# Side-chain substitutions in a minibinder against a DUF3617 family protein

The starting design is a 64-residue minibinder that holds its target, a DUF3617 family protein from Alphaproteobacteria, with a sheet and both ends of its chain. All structures and binding effects here come from computation, not measurement.

Target sequence: MKNLIIFLILMLLPQFAYAKENLVLKGYWFECEFSEKTVPPKDQCEMLDDDGFNFKEDVAIHVKNISSKETKCKKNKIGQCFQSNTKSINITIGRSDQIKFQDSNLILTFLGCSQKFKLKNYINFIEAMPDKKRCFWTGKKHFYLKKFDGSVNIKK

Starting binder: RRFFLDEYDEEPELPSDEDVVEKKVEIQNGFLVEPFYLKDGELLIVAKDRDGRYWVKLYDAEDY

Computed backbone of the complex, before any changes:
Amino acid sequence: MKNLIIFLILMLLPQFAYAKENLVLKGYWFECEFSEKTVPPKDQCEMLDDDGFNFKEDVAIHVKNISSKETKCKKNKIGQCFQSNTKSINITIGRSDQIKFQDSNLILTFLGCSQKFKLKNYINFIEAMPDKKRCFWTGKKHFYLKKFDGSVNIKK
Amino acid sequence: RRFFLDEYDEEPELPSDEDVVEKKVEIQNGFLVEPFYLKDGELLIVAKDRDGRYWVKLYDAEDY
Repeated sequence: MKNLIIFLILMLLPQFAYAKENLVLKGYWFECEFSEKTVPPKDQCEMLDDDGFNFKEDVAIHVKNISSKETKCKKNKIGQCFQSNTKSINITIGRSDQIKFQDSNLILTFLGCSQKFKLKNYINFIEAMPDKKRCFWTGKKHFYLKKFDGSVNIKK
Repeated sequence: RRFFLDEYDEEPELPSDEDVVEKKVEIQNGFLVEPFYLKDGELLIVAKDRDGRYWVKLYDAEDY
């Protein structure tokens, strides 16, 4: 009876061991914004017609959504357009030699400064948190990415 | 544009003094960096490199 109790306790310990999870990202993810600036965010992250990434294994390719270029758009405070079409977008491929993706970190190198963002995957969005010591072009706050599951058309 | 500032060969149009609430000047990575805090809650970052090129971006001051 004592040996059985000890055995059961040992069998339970591996079940509760915390597994360190690496973030695995695939597909097209674009910058998005919440309509209310509450913590935690109250509503869905609304995709912007702006910067994004195509994630493939350990590679991130910078892309730009250009779908609202041909029409008037709803804009946020700083002039970024919101994406209206959820079925199809047009993108251009950016310069990826300034971007690295490694171990759930996105590393942007610009103006002689490398900025690391720690990525955290939530159900409906990604939070990208900059390191405490920031390049002057990074800003103070994290940014968010939303997955686009519609058709992506690459333009030149 | 969140990740990349716009490049200019000449000094950009700076906000008028009456629109500026606060400004600081600092040096970072060889750039002369000047943030302009504006009355409407915007933040304009102007950076000048050693080659005389300017780099500019507008932020929401609450998000910077």

At the binder's N-terminus, Arg2 forms a salt bridge with target Glu31, while Phe3, Phe4 and Leu5 cover a largely hydrophobic patch that includes target Phe53, Leu108, Phe110, Trp137 and Phe143. On the binder's sheet, Gln28, Phe31, Val33, Ile45 and Ala47 surround target Phe136. Toward the C-terminus, Tyr59 and Tyr64 hydrogen-bond to the target backbone, and Asp60 and Asp63 pair with target Lys77 and Lys141.

Each round is compared with the parent sequence, the best design up to that point. Substituted positions always belong to the binder.

## Round 1: Leu5→Lys + Ala47→Phe + Asp60→Asn + Tyr64→Phe

Predicted affinity falls sharply, and the parent sequence stays. The variant has no reliable placement, so only the old contacts offer clues. Lysine brings charge where Leu5 meets target Phe110 and Trp137, and a ring at 47 may crowd target Phe136. Asn60 cannot form a salt bridge, and Phe64 lacks a hydroxyl. Any of these could contribute.

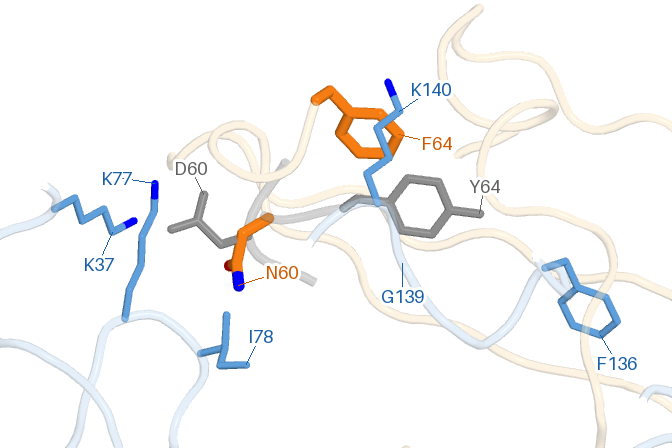
Tyr64→Phe and Asp60→Asn laid onto the parent's pose near target Lys77, Phe136 and Gly139, with old side chains gray, new ones orange and target residues blue. In every panel, a dashed line is a polar contact in that particular model; the text goes by what most predictions agree on, which may be fewer bonds.

## Round 2: Trp55→Tyr

This substitution is computed to be about neutral and is not kept. Trp55, on a strand, lies against target Phe110 and Leu111, whereas the smaller tyrosine reaches only Leu111. The extra reach of the indole apparently adds little.

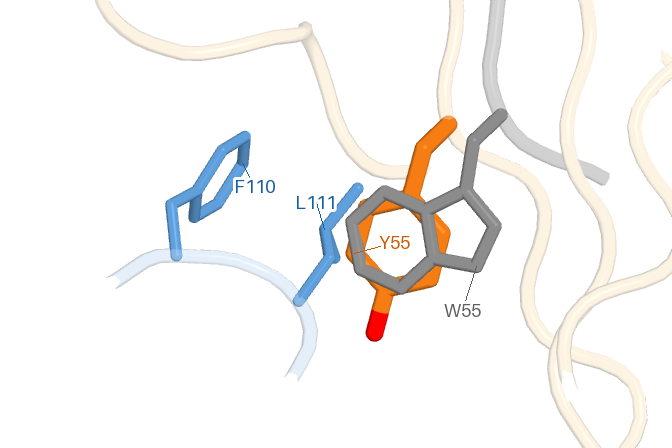
Trp55→Tyr beside target Phe110 and Leu111.

## Round 3: Tyr64→Leu

Leucine is expected to reduce affinity greatly, so tyrosine remains. The terminal Tyr64 rests on target Gly139 and hydrogen-bonds to the backbone of target Phe136. Leucine has neither a flat ring nor a polar tip, and the variant finds no convincing fit. In this parent, the tyrosine probably helps pin down the tail.

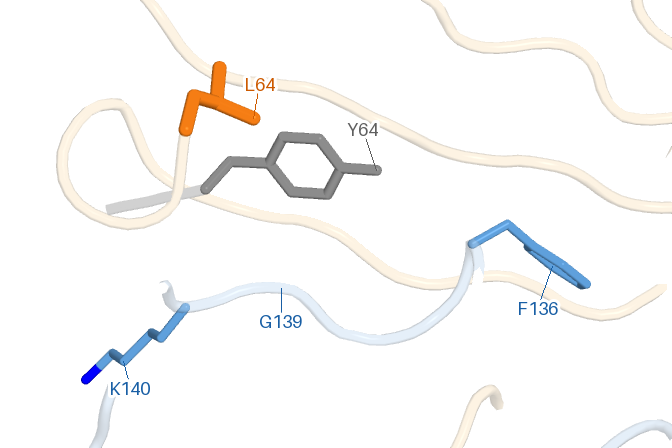
Tyr64→Leu near target Phe136, Gly139 and Lys140.

## Round 4: Phe31→Trp

The larger ring is expected to hurt binding and is dropped. Phe31 projects from a strand against target Leu111 and Phe136. An indole may be too wide for that space, though the variant's placement is too uncertain to show a clash.

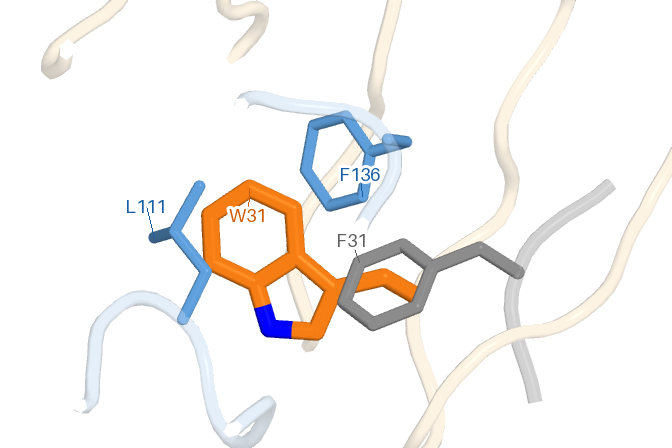
Phe31→Trp with target Leu111 and Phe136.

## Round 5: Phe31→Ile + Asp40→Leu + Gly41→Met + Tyr64→His

Together these are computed to be strongly unfavorable, and none carries forward. Isoleucine removes the ring that meets target Leu111 and Phe136, and histidine may be too short for Tyr64's hydrogen bond. Asp40 and Gly41, which only graze target Lys77, become hydrophobic. With no dependable model of the complex, the effects cannot be separated.

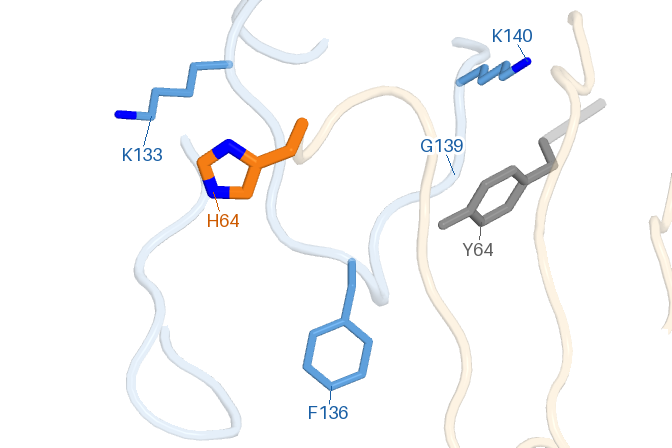
Tyr64→His laid onto the parent's pose near target Lys133, Phe136, Gly139 and Lys140.

## Round 6: Asp60→Glu

Predicted affinity falls, leaving the parent sequence in place. Asp60 sits in a loop and forms a salt bridge with target Lys77. Glutamate keeps the charge, yet the binder no longer settles clearly on the target. The longer side chain may misplace the carboxylate or suit the loop less well.

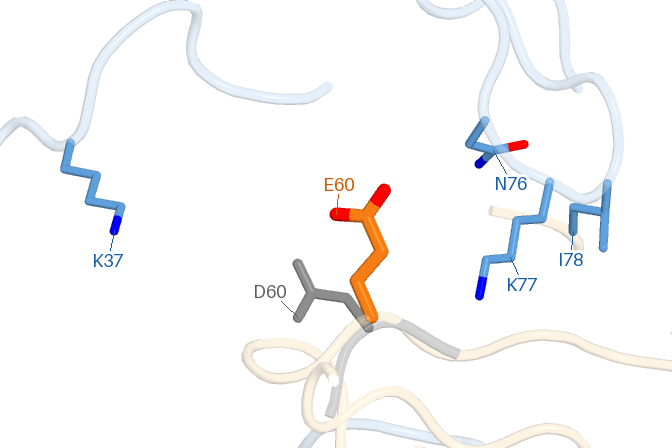
Asp60→Glu among target Lys37, Asn76, Lys77 and Ile78.

## Round 7: Phe3→Leu + Phe4→Met + Glu42→Asp + Asp60→Asn

This set is expected to hurt binding badly and is discarded. Phe3 covers target Asp51, Phe53, Leu108 and Phe143, while Phe4 meets target His62 and Phe110. Both rings go at once, along with the charge at 60, and Glu42 is shortened at the fringe of target Lys77. The resulting placement is unreliable, so no single cause stands out.

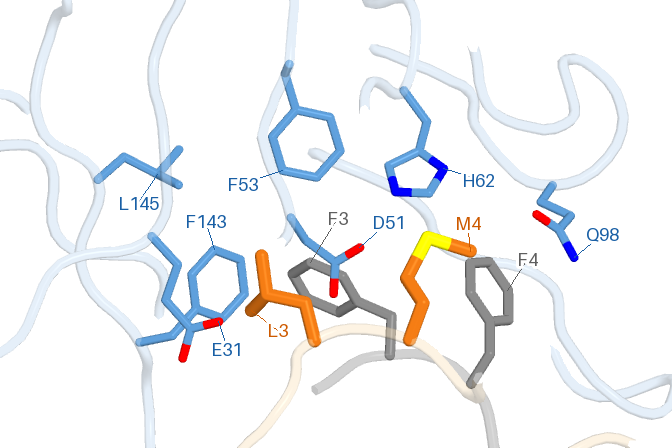
Phe3→Leu and Phe4→Met near target Asp51, Phe53, His62 and Phe143.

## Round 8: Leu58→His + Tyr59→Met + Asp60→Glu + Tyr64→His

The combination is computed to be unfavorable, and the parent sequence stands. Leu58 only brushes target Ile78, but Tyr59 hydrogen-bonds to the backbone of target Trp137, a bond methionine is unlikely to replace. Tyr64 is lost too, and no clear binding mode emerges. Asp60→Glu, already unfavorable in prediction on its own, could account for the result.

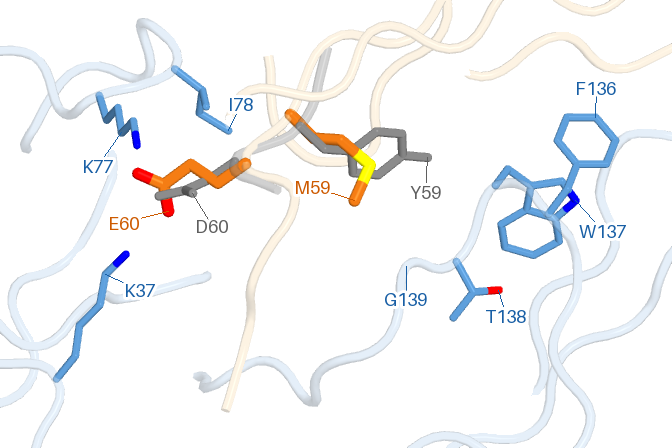
Tyr59→Met and Asp60→Glu laid onto the parent's pose near target Lys77, Ile78 and Trp137.

## Round 9: Phe31→Tyr + Tyr59→Phe + Glu62→Asp + Tyr64→Phe

Predicted affinity drops steeply, so all four are set aside. Position 31 gains a hydroxyl beside target Leu111 and Phe136, and Glu62 is shortened near target Lys37 and Lys141. Positions 59 and 64 both lose the hydroxyls that can bond to the target backbone. That double loss may loosen the tail, but the model is too uncertain to confirm it.

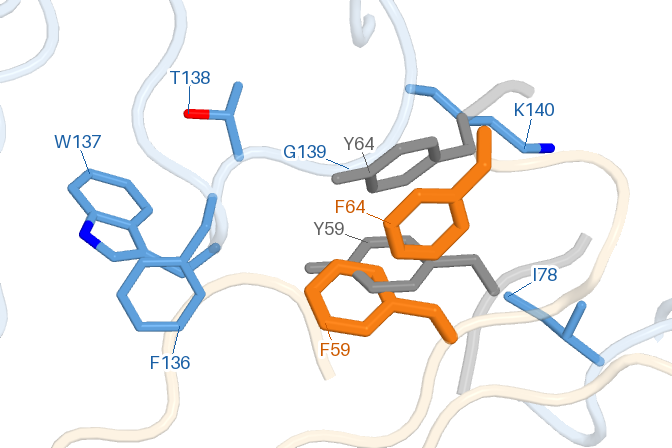
Tyr59→Phe and Tyr64→Phe along target Phe136, Trp137, Thr138 and Gly139.

## Round 10: Ala47→Pro

Proline is expected to reduce affinity severely and is not adopted. Ala47 lies within a strand, its methyl against target Phe136. Proline lacks a backbone NH and fits poorly in most strands, so a distorted sheet could explain why the variant has no settled position on the target.

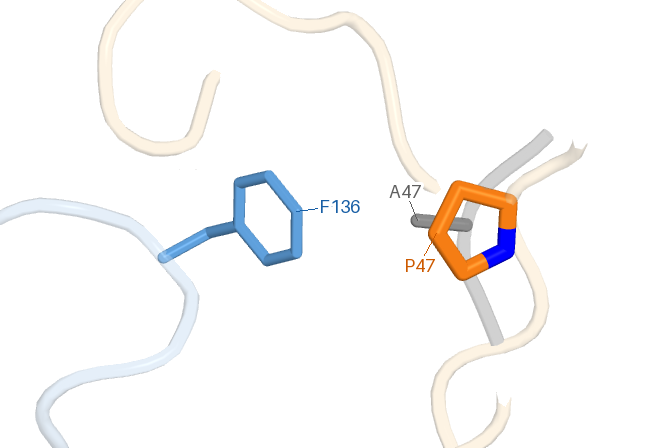
Ala47→Pro laid onto the parent's pose beside target Phe136.

## Round 11: Ile45→Val

Predicted affinity is essentially unchanged, and isoleucine stays. Valine keeps the β-branching that suits a strand but only skims target Phe136, which Ile45 contacts fully. Elsewhere, binder Arg1 gains contact with target Asp50. Position 45 seems to tolerate a little trimming.

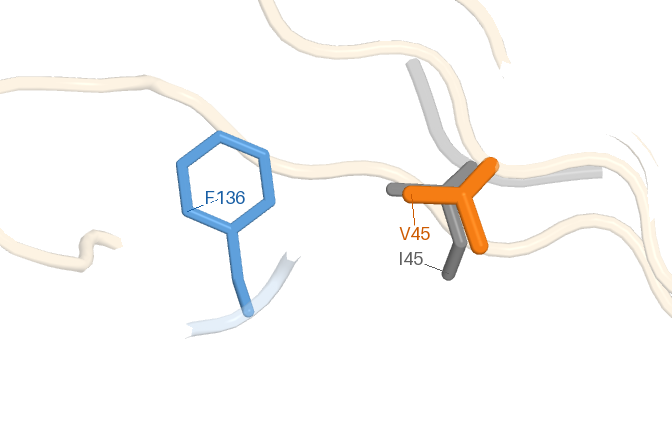
Ile45→Val next to target Phe136.

## Round 12: Leu5→Met

Methionine is expected to enhance affinity, and this variant becomes the parent sequence. Met5 retains leucine's contacts with target Phe110 and Trp137 and also reaches Phe136. Its longer, flexible, sulfur-containing side chain probably fits better among those rings. Binder Tyr64 also gains a hydrogen bond with target Arg134 involving the backbone.

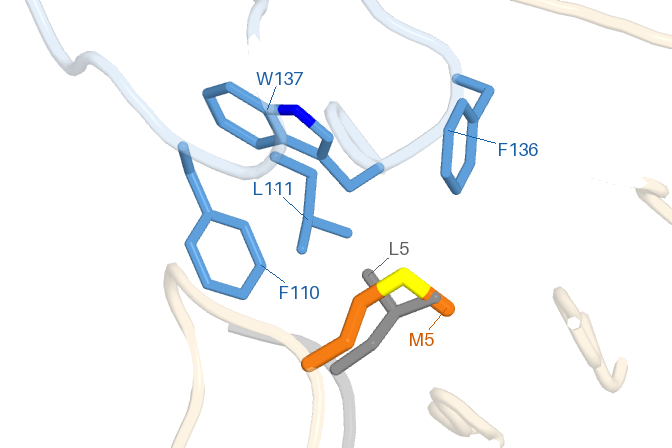
Leu5→Met among target Phe110, Leu111, Phe136 and Trp137.

## Round 13: Met5→Leu + Glu42→Tyr + Asp60→Gln + Glu62→Ile

A large fall in affinity is predicted, so the Met5 parent is retained. Returning to leucine undoes the previous gain. The other substitutions remove acids near target Lys77 and Lys37, including the salt bridge from Asp60. Both effects may matter, though the variant cannot be placed with any assurance.

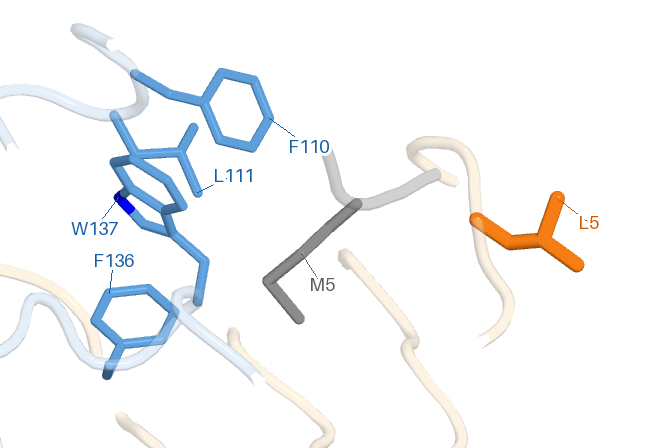
Met5→Leu laid onto the parent's pose with target Phe110, Leu111, Phe136 and Trp137.

## Round 14: Arg1→Met + Met5→Leu + Arg50→Glu + Tyr59→Arg

These are expected to reduce affinity and are not carried forward. Met1 settles against target Asp51, Phe53 and Phe143, while binder Phe3 leaves Asp51 and Phe53 for target Leu108, Phe117 and Trp137. Leu5 misses target Phe136. Arg59 keeps the backbone hydrogen bond to target Trp137 but loses contact with Gly139, and position 50 stays off the interface. The new N-terminal contacts apparently do not offset the losses.

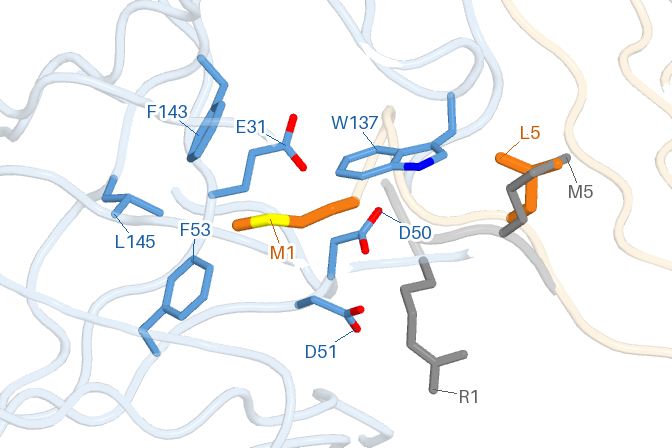
Arg1→Met and Met5→Leu, with the old binder laid onto the new pose, near target Asp51, Phe53, Trp137 and Phe143.

## Round 15: Phe31→Tyr + Asp40→Ser + Asp51→Ser + Tyr59→Phe

Predicted affinity rises, and all four enter the parent sequence. The binder shifts. Phe59 gives up the hydrogen bond and lies along target Trp137, Thr138 and Gly139, while Tyr31 keeps target Leu111 but leaves Phe136. Neither serine makes a steady contact. Binder Phe3 and Phe4 gain target Leu108, and Asp60 loses its salt bridge, which is evidently dispensable in this pose.

No single substitution can take the credit. Tyr31 and Phe59 also appear in round 9, so their effect probably depends on the accompanying substitutions or on Met5.

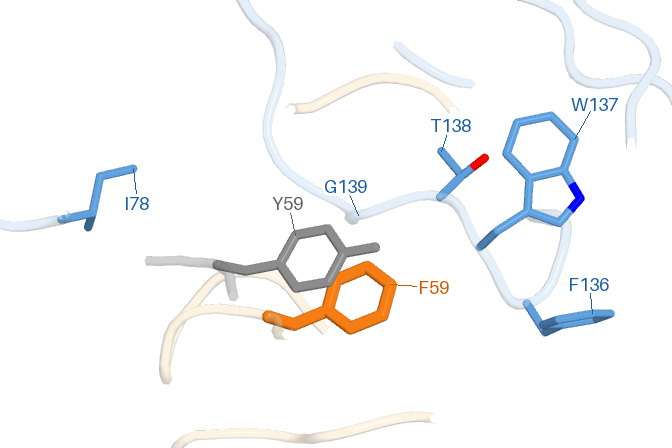
Tyr59→Phe against target Trp137, Thr138 and Gly139.

## Round 16: Phe3→Ile

Isoleucine is expected to help binding and joins the parent sequence. Phe3 touches target Asp51, Phe53, Leu108 and Phe143, whereas Ile3 keeps only Phe143. Binder Arg1 also loses hydrogen bonds to target Asp50 and Asp51, and Arg2 leaves target Phe143. These contacts do not explain the gain, although a smaller side chain might let its neighbors seat more comfortably.

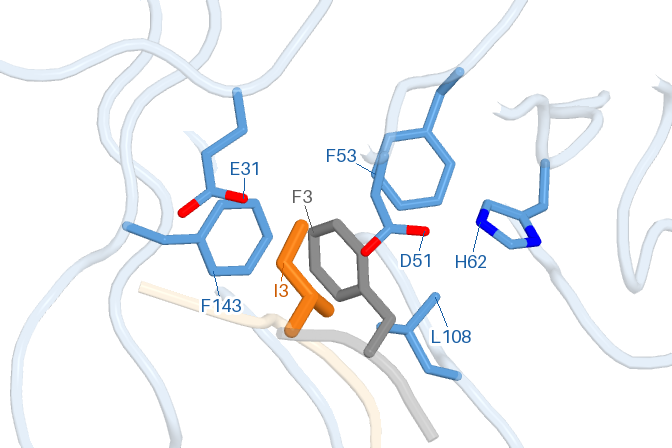
Phe3→Ile near target Asp51, Phe53, Leu108 and Phe143.

## Round 17: Tyr64→Arg

The swap is computed to make little difference, so Tyr64 is kept. In this parent, tyrosine only brushes target Arg134 and Lys140, and arginine does the same. Binder Ile3 gains contact with target Asp51. Unlike in round 3, position 64 no longer holds the target backbone, which probably explains its tolerance.

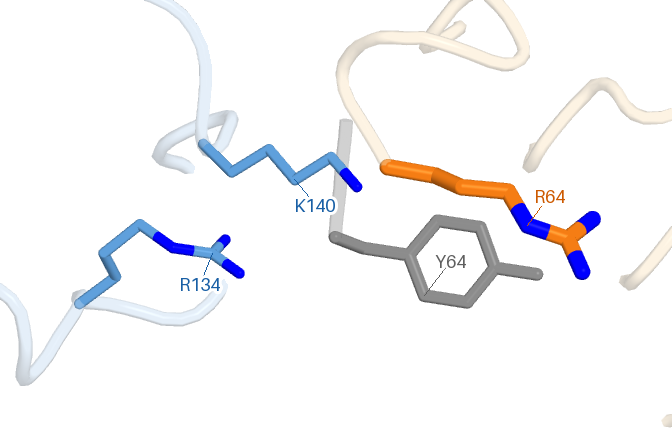
Tyr64→Arg near target Arg134 and Lys140.

## What this target wants from a binder

The best design comes from round 16 and carries Phe3→Ile + Leu5→Met + Phe31→Tyr + Asp40→Ser + Asp51→Ser + Tyr59→Phe. Its predicted affinity is far above the starting design's, and its interface is modelled with confidence.

Final binder: RRIFMDEYDEEPELPSDEDVVEKKVEIQNGYLVEPFYLKSGELLIVAKDRSGRYWVKLFDAEDY

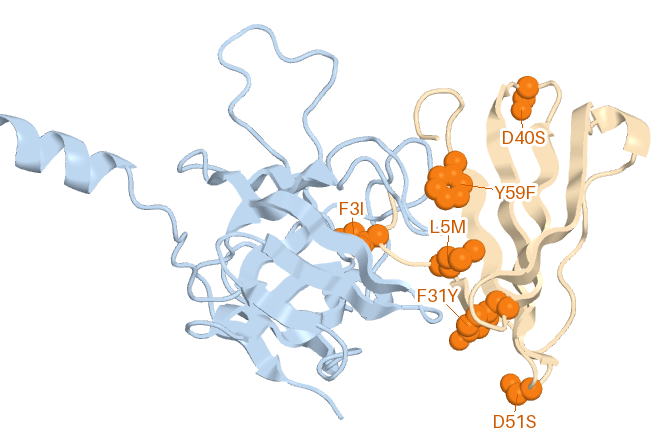
The whole final complex, with the target pale blue, the binder pale orange and side chains that differ from the start as orange spheres.

The predictions favor a hydrophobic N-terminal anchor. Binder Ile3 meets target Phe143, the ring of Phe4 covers target Asp51, His62, Leu108 and Phe110, and Met5 reaches target Phe110, Leu111, Phe136 and Trp137. Methionine at 5 and isoleucine at 3 have the clearest support, since each improves predicted affinity alone.

On the binder's sheet, Gln28 and the compact nonpolar Val33, Ile45 and Ala47 cradle target Phe136, with valine also tolerated at 45. Aromatic residues at 31 and 55 cover target Leu111, and the ring of Phe59 follows target Trp137 to Gly139. Polar side chains at the edges bond to the target backbone: binder Asn29 to Gly112, Lys57 to Trp137, and Asp63 to Lys140 and Lys141.

In the starting pose, the predictions argue against proline at 47, tryptophan at 31, glutamate at 60 and leucine at 64. The roles of 60 and 64 fade as the design changes, so their contacts are worth rechecking in each new parent sequence.